# Greasy Patches and Crowded Charges: Designing a Binder for a B3/B4 Domain

The target is a B3/B4 domain-containing protein from an unclassified Micromonospora. Its site poses a mixed chemical problem: oily and aromatic side chains lie among many arginines and a few acids. A binder has to cover the oily parts without leaving charges unpaired or pushing like charges together. The binder here is a 78-residue protein built mostly of strands.

Every structure and every binding effect described here is computed; none has been measured in a laboratory.

Target sequence: MRFRHSPEIWSAFPELTCGVLHATGITPDADVTPRLAGCLGAARDRLAAGPEGGFPEIQAWRRAFTEWAARRPATAARPSRCCAGCSRDGNLPRLHPLVDLGNALSTRYAVPVAVLDLARIDGDLTVRPADGTESHLGLGGEREQPAPGEVIFADQDGHAHARRWCHRQSGASAVRAGTTEVLVVVEAMHDRAAPTVRRMLDDLAAALDELWRVPSRTALLTADAPEFAVPVRTC

Starting binder sequence: RELQIVELDDGSAVRVLFDGNNVTVYFRNRDGDDVQVAALAFISDDNTVDVELAVLFFDDDDDELRLRRIRLRYRRRR

Computed backbone of the complex, before any changes:
């Protein structure tokens, strides 16, 4: 499979830097607690020095969302009419140590992180504007349709694995106890995005090496090198 | 299995799921959507629960990306 952002995304946001990581041999048994503690402590210390509205990472994403919304007609739909609206409290998935680590790094660096079960993605995965025909399975099992023009992570069967760009992840590709193969996606828009993303990928690769004892493959994607290929494996 | 909900002043909530000795934490934004979070949770011998979390999320009221740190301490019912 290939992961990429569509040319329209790169045209609109040439400042985008995307980090990708691919790994196999993932298990639910790793103890990430010391790394979680470190990340939560760093986030606490940074927020004590000032509110997140002053963080370049967050300011850049806020500008990107505002700019993208301005490109759409005034009738553009909002993503959220979640069916029923009621949470299924007993059906919430158990968090996985790799998901915990991804979320911790996201808060440490103030940069969105998606952790995806590759076995649940059909063919290539493209970050692109929705055309209105896609479907999204929410974390609580609700079925939704992304609004036309909304940025999504779309597979080749028209399933949206993330909505509102990276902010609403699907339960269909959520990492779970049986997950063995993952794609991690990190996206940043600020002036120092490349060194930030590199540090996030390095932290993640180090944790995979030390706690899972597995290798990983990483890349930075830009407009000039926009694709990441996941090779077919012989099992 | 036991779910506890701790409502916050701004209308969001922290939801703590107990399953034996396992504790899972979710952040529910003001729109009622659950967001996966990185959290540390500890239960003391007197059933005091101490949860620390941070979450990067979109707040639909402001349509803004936010980073929030939350610390909770309360007595578990059992």
């Amino acid at each position: 499979m290939r992961f990429r952002h569509s040319p329209e995304i790169w045209s609109a946001f040439p400042e985008l830097t995307c980090g990708v990581l691919h790994a196999t041999g993932i298990t639910p048994d790793a103890d990430v607690t010391p790394r979680l503690a470190g990340c939560l402590g760093a986030a606490r210390d940074r927020l004590a020095a000032g509110p997140e509205g002053g963080f370049p990472e967050i300011q850049a994403w806020r500008r990107a969302f505002t700019e993208w919304a301005a490109r759409r007609p005034a009738t553009a739909a909002r993503p959220s009419r979640c069916c029923a609206g009621c949470s299924r409290d007993g059906n919430l998935p158990r968090l996985h140590p790799l998901v915990d680590l991804g979320n911790a790094l996201s808060t440490r660096y103030a940069v969105p992180v998606a952790v995806l079960d590759l076995a649940r993605i059909d063919g290539d995965l493209t970050v692109r504007p929705a055309d209105g025909t896609e479907s999204h399975l929410g974390l609580g099992g609700e079925r939704e349709q992304p609004a036309p023009g909304e940025v999504i992570f779309a597979d080749q069967d028209g399933h949206a694995h993330a909505r509102r760009w990276c902010h609403r992840q699907s339960g269909a590709s959520a990492v779970r106890a049986g997950t063995t193969e993952v794609l991690v996606v990190v996206e940043a828009m600020h002036d120092r995005a490349a060194p930030t993303v590199r540090r996030m990928l390095d932290d993640l690769a180090a944790a995979l090496d030390e706690l899972w004892r597995v290798p990983s493959r990483t890349a930075l994607l830009t407009a000039d090198a926009p694709e990441f290929a996941v090779p077919v494996r012989t099992c | 299995r036991e779910l506890q909900i701790v409502e916050l002043d701004d209308g969001s909530a922290v939801r703590v799921l107990f399953d034996g000795n396992n504790v899972t934490v979710y952040f529910r934004n003001r729109d009622g959507d659950d967001v996966q979070v990185a959290a540390l949770a500890f239960i003391s011998d007197d059933n005091t629960v101490d949860v620390e979390l941070a979450v990067l999320f979109f707040d639909d009221d402001d349509d803004e990306l936010r980073l929030r740190r939350i610390r909770l301490r309360y007595r578990r019912r059992r």

On the target, L36, L40, L47, W61, F65 and L95 offer oily surface, R44, R62, R164 and R168 bring positive charge, and E52 and D89 bring negative charge. The starting binder is the first reference. Each mutant is compared with the reference of its moment and replaces it only if it ranks higher.

## 1. E52M and F58L

Binder residues E52 and F58 share strand 6. What happens when the acid becomes methionine and the aromatic ring becomes leucine? The double mutant ranks far lower in the prediction, and the reference stays. In the reference, E52 lightly touches the target's L40 and R44, while F58 packs against F65 and H167. The model finds no dependable placement for the mutant, so neither new side chain has contacts to read. Losing a negative charge near R44 and an aromatic ring beside F65 may both matter, but this pair cannot separate them.

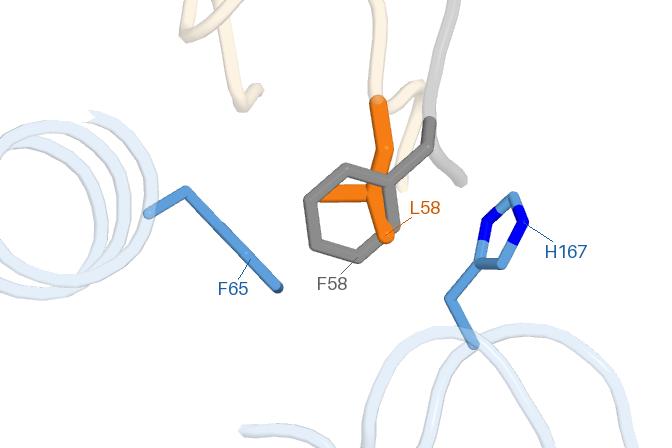
F58L laid onto the earlier design's pose, with the old side chain gray, the new one orange, and the target's F65 and H167 blue. Each close-up shows one of several predicted models, with close polar atoms joined by dashes; only those that persist from model to model count as bonds in the text.

## 2. Q36R and L67K

Can the binder take two more positive charges, one in the loop at Q36 and one on strand 7 at L67? This mutant is a far poorer predicted binder, and the reference is unchanged. Q36 had packed on the target's L95, and L67 on L47, E52, F55 and T107. With both changes, the predicted placement is no longer trustworthy. A likely reason is that a charged lysine suits the oily surroundings of L67 badly, though the two changes are not separated.

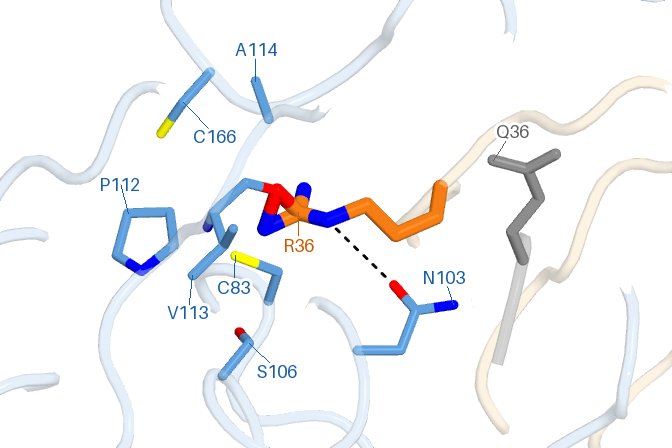
Q36R near the target's C83, N103, S106, P112, V113, A114 and C166.

## 3. V37A

Next to Q36 in the same loop sits V37. Does trimming it to alanine cost anything? The mutant comes out ahead in the prediction and becomes the new reference. Yet the direct contacts hardly differ: V37 brushes the target's L95, D100 and N103, and A37 still brushes L95 and N103. Elsewhere, binder Y26 now packs on L95, while binder R69 comes near R44, a pairing of like charges. The smaller side chain may simply fit this loop better, but the contacts alone do not settle it.

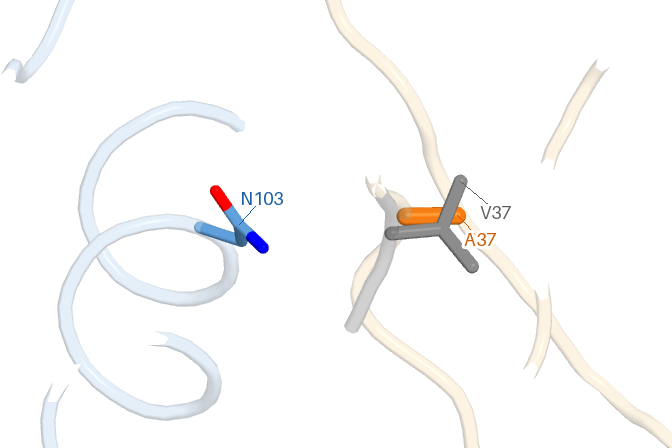
V37A beside the target's N103.

## 4. R28N and L65W

What if strand 3 gives up a charge at R28 while strand 7 gains a large ring at L65? The prediction puts this mutant far behind, so the reference with A37 is kept. R28 had a hydrogen bond to the target's S87; N28 holds no steady contact. L65 had packed on I58, W61 and H167, with its backbone hydrogen-bonded to R62. W65 keeps W61 and H167 and adds P112 and C166, but loses that backbone bond. Binder R66 also loses its salt bridge with the target's E52. Tryptophan's bulk may disturb this edge, although R28N could share the blame.

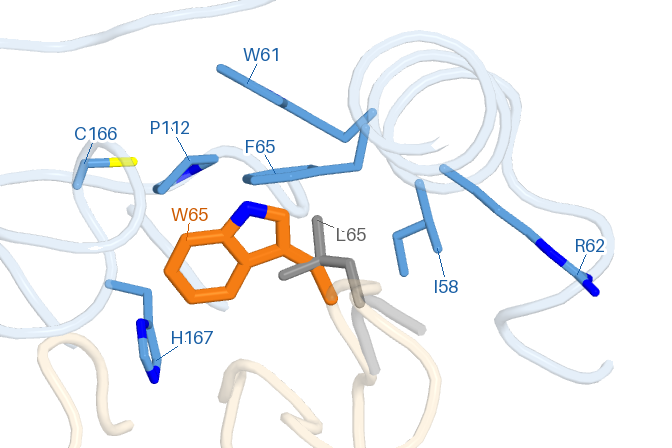
L65W among the target's I58, W61, R62, F65, P112, C166 and H167.

## 5. Q36L and D63P

Would a more oily loop at Q36 help if, on strand 7, D63 also became proline? The mutant ranks lower, and the reference holds. L36 does pack on the target's L95 and adds L139. P63 packs on I58 and R62, and its backbone bonds to R62, but the salt bridge from D63 to R164 is gone. So are those from binder D60 to R164 and binder E64 to R62, while binder D19 gains one with R94. The net loss of charge pairing may outweigh the added oily contact; the pair leaves each change's share unknown.

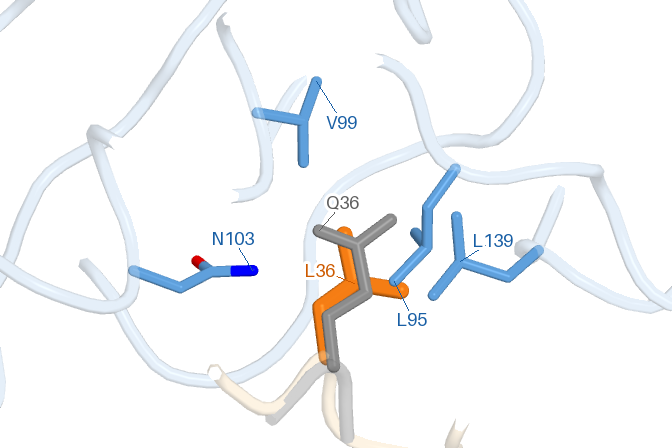
Q36L near the target's L95, V99, N103 and L139.

## 6. A38L and L40I

Strand 5 carries A38 and L40. Does a larger side chain at the first, with a reshaped one at the second, fill the site better? It does not in the prediction: the mutant falls far behind, and the reference remains. L38 touches more of the target than A38 did, adding L36, L40 and T107 to N103 and A104. I40 keeps the contacts of L40 with L36, A37 and L40. Elsewhere, the salt bridge between binder R66 and target E52 disappears, as does binder L67's packing on F55. Leucine may be too large at position 38, but the joint test cannot prove it.

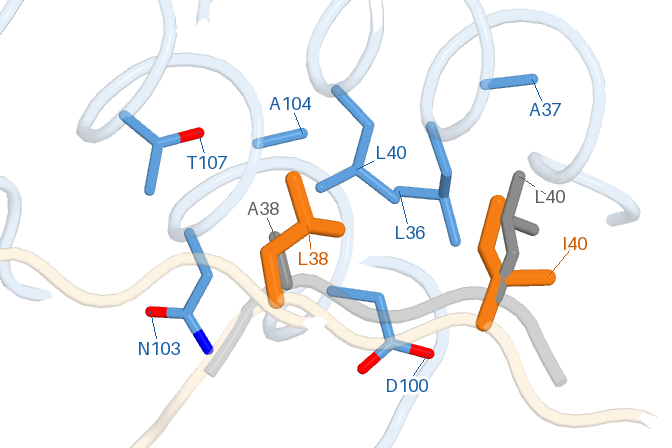
A38L and L40I near the target's L36, A37, L40, D100, N103, A104 and T107.

## 7. A37L

The loop residue A37 is now small. What does a leucine do there? This mutant is a far poorer predicted binder, and the reference stays in place. A37 only grazes the target's L95 and N103, so little contact was at stake. With L37, however, the model cannot settle the binder on the site. Taken with V37A, this suggests that size is the difficulty at this position.

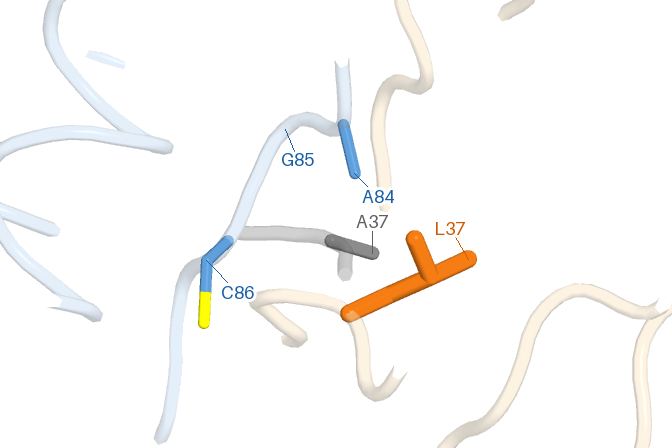
A37L near the target's A84, G85 and C86.

## 8. L3I and A38G

What follows from a subtle reshaping on strand 1, L3I, together with the removal of a side chain on strand 5, A38G? The mutant comes out behind in the prediction, and the reference does not change. I3 still packs on the target's D89, just as L3 did. G38 only skims L40, D100, N103 and A104, where A38 had packed firmly on N103 and A104. Binder Q36 gains L139 and binder E52 gains L40. Glycine's missing side chain is a plausible cause, though L3I came with it.

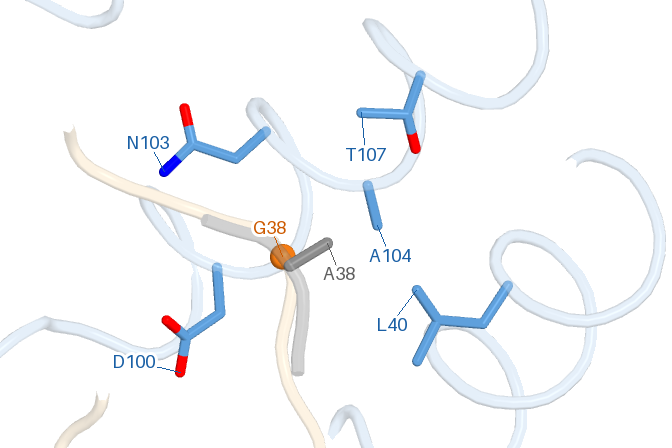
A38G near the target's L40, D100, N103, A104 and T107.

## 9. Q36S

With Q36 changed alone, is a short polar serine enough for the loop? The mutant ranks far lower, and the reference is retained. Q36 packs on the target's L95; S36 instead forms a hydrogen bond to N103. Binder F58 gains packing on C166 and binder D60 a hydrogen bond to H167, but binder R66 loses its salt bridge with E52. Serine is probably too short to cover L95, and its new hydrogen bond does not make up for that in the prediction.

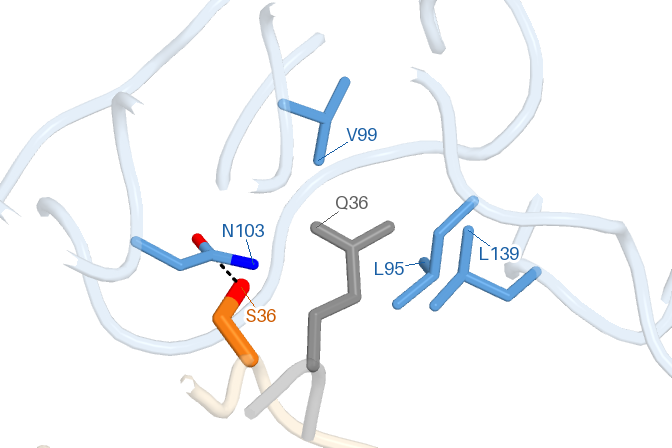
Q36S near the target's L95, V99, N103 and L139.

## 10. R1M

At the very start of the chain, in a loop, R1 can become methionine. Does the lost charge matter? Hardly at all: the mutant ranks level with the reference, which is kept. R1 merely brushes the target's G90, and M1 has no steady contact. A residue that contributes so little can probably be swapped at little predicted cost.

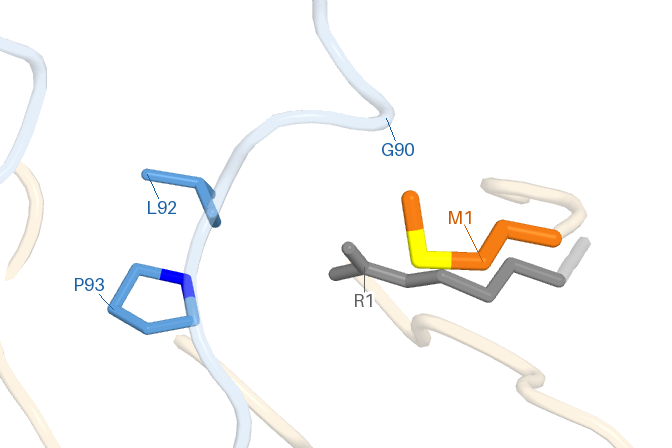
R1M near the target's G90, L92 and P93.

## 11. T24Y

T24 lies on strand 3. Does a large aromatic ring gain anything there? The prediction shows no real difference, so the reference carries on. Both T24 and Y24 pack on the target's R94 and L95. Binder Q36 picks up L139, while binder D33 comes near E144, another acid. Since the ring reaches the same two neighbors as threonine, its extra size seems to buy little.

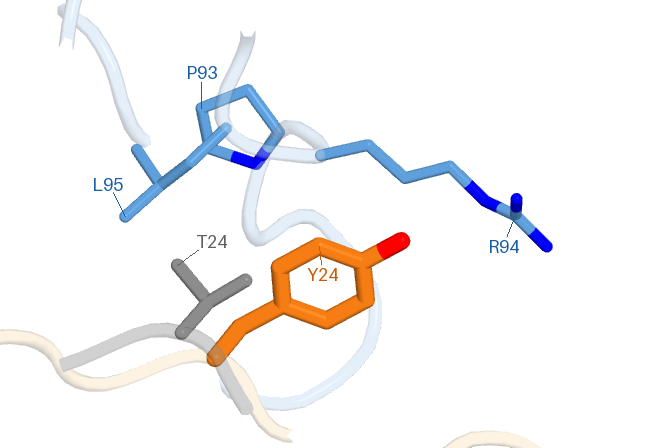
T24Y near the target's P93, R94 and L95.

## 12. A38V

Position 38 on strand 5 gets a middle-sized option. How does valine compare with alanine? The two are about equal in the prediction, and the reference keeps its alanine. V38 packs on the target's N103 and A104 as A38 does, and adds L36. A modest increase in size appears tolerable here, without a predicted benefit.

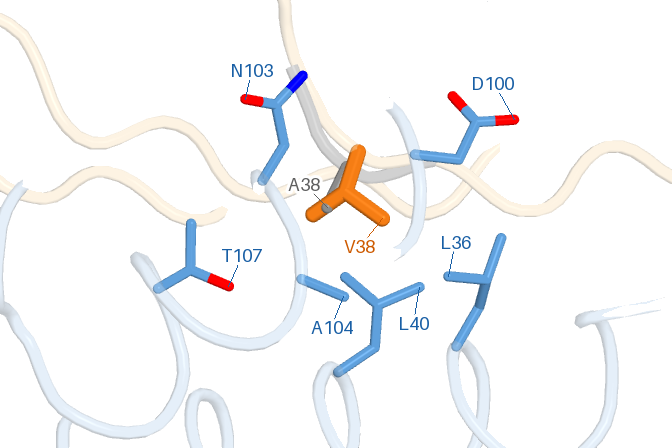
A38V near the target's L36, L40, D100, N103, A104 and T107.

## 13. R66P

On strand 7, can R66 give way to proline? This mutant falls far behind in the prediction, leaving the reference as it was. R66 forms a salt bridge with the target's E52, despite lying close to the like-charged R62. With P66, the model gives no placement worth reading. Proline has no charge to offer E52, which may be part of the reason.

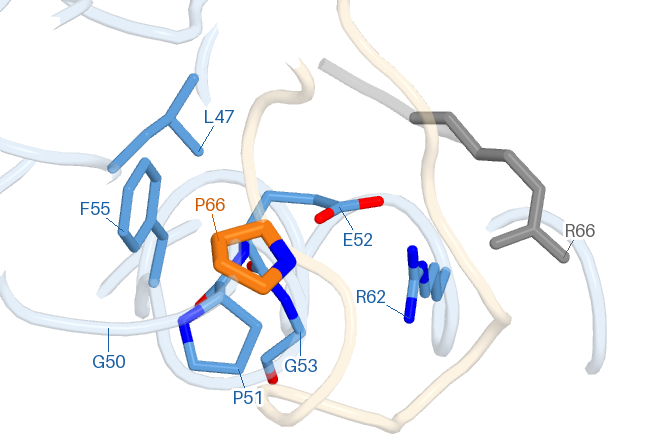
R66P laid onto the earlier design's pose, with the target's L47, G50, P51, E52, G53, F55 and R62.

## 14. L67Q

L67 is the oily neighbor of R66. What if it becomes glutamine, similar in length but polar? The mutant is a far poorer predicted binder, and the reference stands. Q67 still packs on the target's L47, E52 and T107, and its side chain hydrogen-bonds to the backbone of T107. But contact with F55 is lost, the whole predicted pose shifts, and binder R66 lets go of E52. A polar group probably suits this oily pocket less well than leucine.

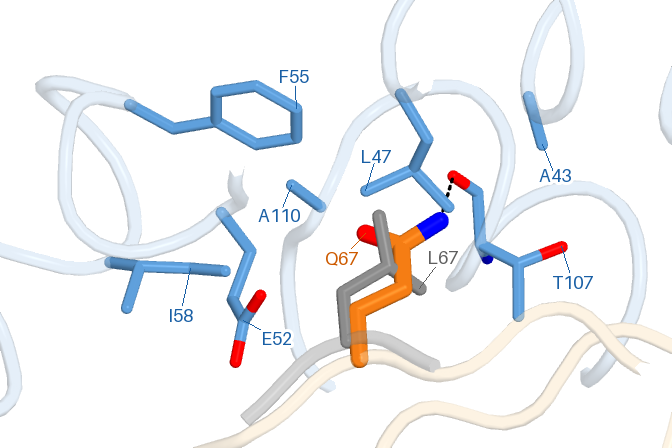
L67Q near the target's A43, L47, E52, F55, I58, T107 and A110.

## 15. E52A

Back on strand 6, binder E52 is changed alone. Does it matter if the acid becomes alanine? It matters greatly in the prediction: the mutant ranks far lower, and the reference is untouched. That is striking, because E52 only lightly touches the target's L40 and R44. With A52, no reliable placement emerges. Losing a negative charge near R44 may contribute, though such light contacts do not fully explain so large a drop.

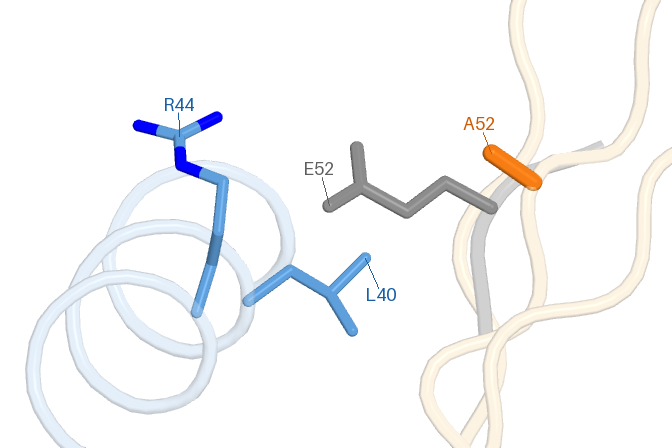
E52A laid onto the earlier design's pose, with the target's L40 and R44.

## 16. L65V and R69H

Strand 7 now changes in two places. Can L65 shrink to valine while R69 becomes histidine? The double mutant is a better predicted binder and becomes the new reference. V65 packs on the target's W61, F65 and H167, trading I58 for F65, and its backbone keeps the bond to R62. H69 packs on R44 as R69 did, without the close like charge. Binder D33 also packs on R168, though it nears E144, and binder Q36 reaches L139. Easing the repulsion at R44 may help, but the gain belongs to the pair.

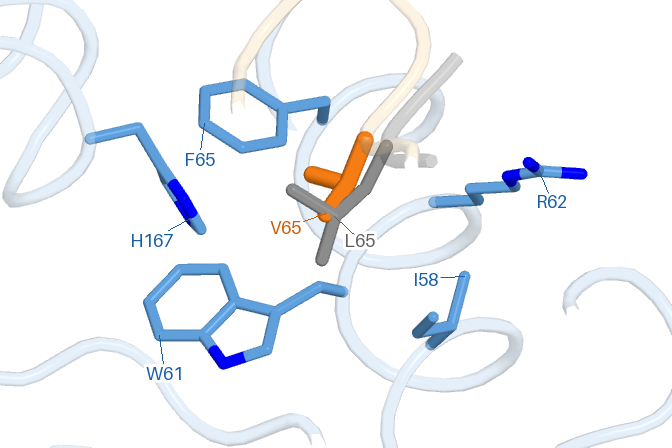
L65V near the target's I58, W61, R62, F65 and H167.

## 17. D33E

D33 sits on strand 4. Does the same charge on a longer side chain work as well? About equally well, according to the prediction, so the reference stays. D33 has salt bridges with the target's R81 and R168 and packs on R168, but lies near the acids E142 and E144. E33 keeps R168, loses the bridge to R81, and remains near E144 only. Keeping the negative charge is probably what makes the swap tolerable.

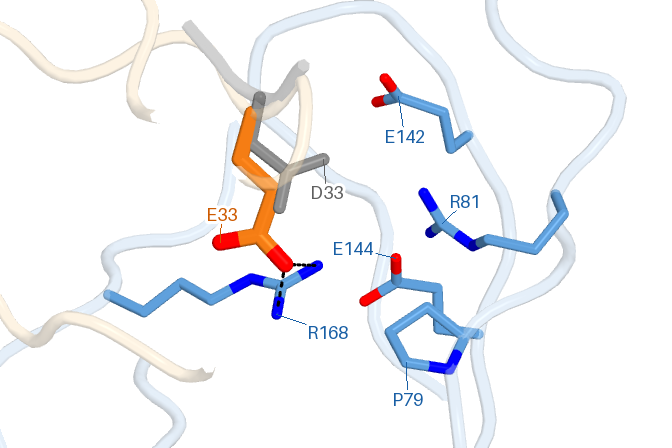
D33E near the target's P79, R81, E142, E144 and R168.

## 18. T24A and D33E

And if D33E is joined by T24A on strand 3? Again the mutant ranks about level, and the reference is kept. T24 lightly touches the target's P93, R94 and L95; A24 touches only L95. E33 holds its salt bridge with R168 and packs on R81 and R168. Binder R28 loses its salt bridge with D89, yet the prediction barely moves. The contacts do not show what offsets that loss.

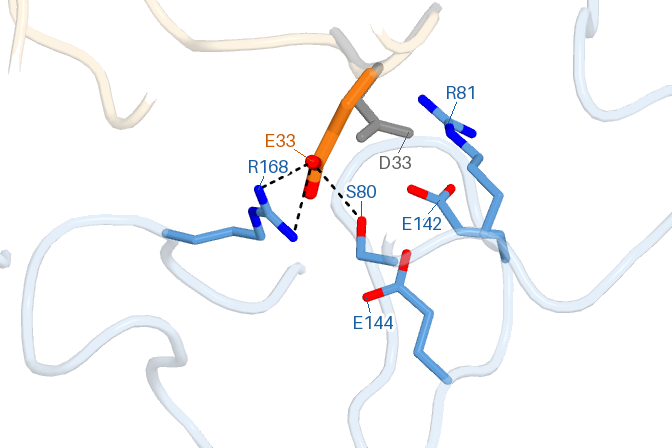
D33E, made together with T24A, near the target's S80, R81, E142, E144 and R168.

## The best design

The overall best is the reference set by L65V and R69H, which also carries V37A. It ranks far higher than the starting binder in the prediction.

Final binder sequence: RELQIVELDDGSAVRVLFDGNNVTVYFRNRDGDDVQAAALAFISDDNTVDVELAVLFFDDDDDEVRLRHIRLRYRRRR

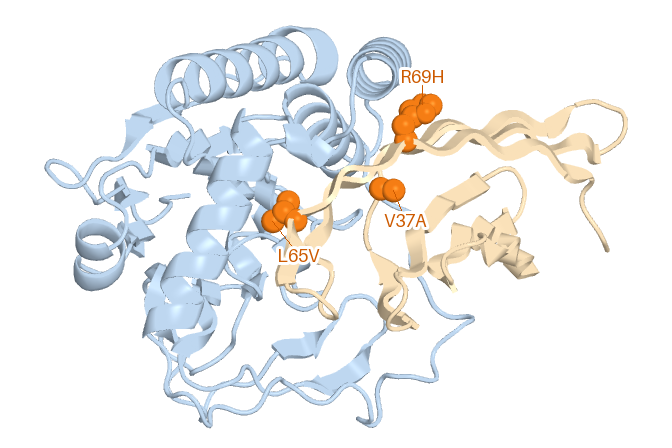
The whole final complex, with the target pale blue, the binder pale orange, and the side chains that differ from the start shown as orange spheres.

## What this target wants from a binder

The predictions favor an oily side chain at binder position 67, where leucine covers L47, F55 and T107. Glutamine alone does badly there, and lysine fails in company with Q36R. Position 65 accepts valine beside W61, F65 and H167; tryptophan fared badly, but only alongside R28N. Phenylalanine at 58 packs on F65 and H167, and its one replacement, leucine, was never tested alone.

Charge should answer charge. Glutamate at 52 faces R44, and arginine at 66 pairs with the target's E52; losing either alone is costly in the prediction. An acid at 33 serves R168, whether aspartate or glutamate. At 69, histidine avoids setting arginine against R44, though its benefit is not separated from that of L65V.

Size matters along the loop and strand 5. Position 37 favors alanine over valine, and valine over leucine. Position 38 takes alanine or valine, while glycine and leucine look doubtful from paired tests. Glutamine at 36 covers L95 better than serine; leucine and arginine there were tried only with other changes. Positions 1 and 24 tolerate variation.

What to avoid, then, is bulk at 37, polarity at 67, and the loss of the charges at 52 and 66. More contacts are no guarantee: several mutants gain them and still rank lower.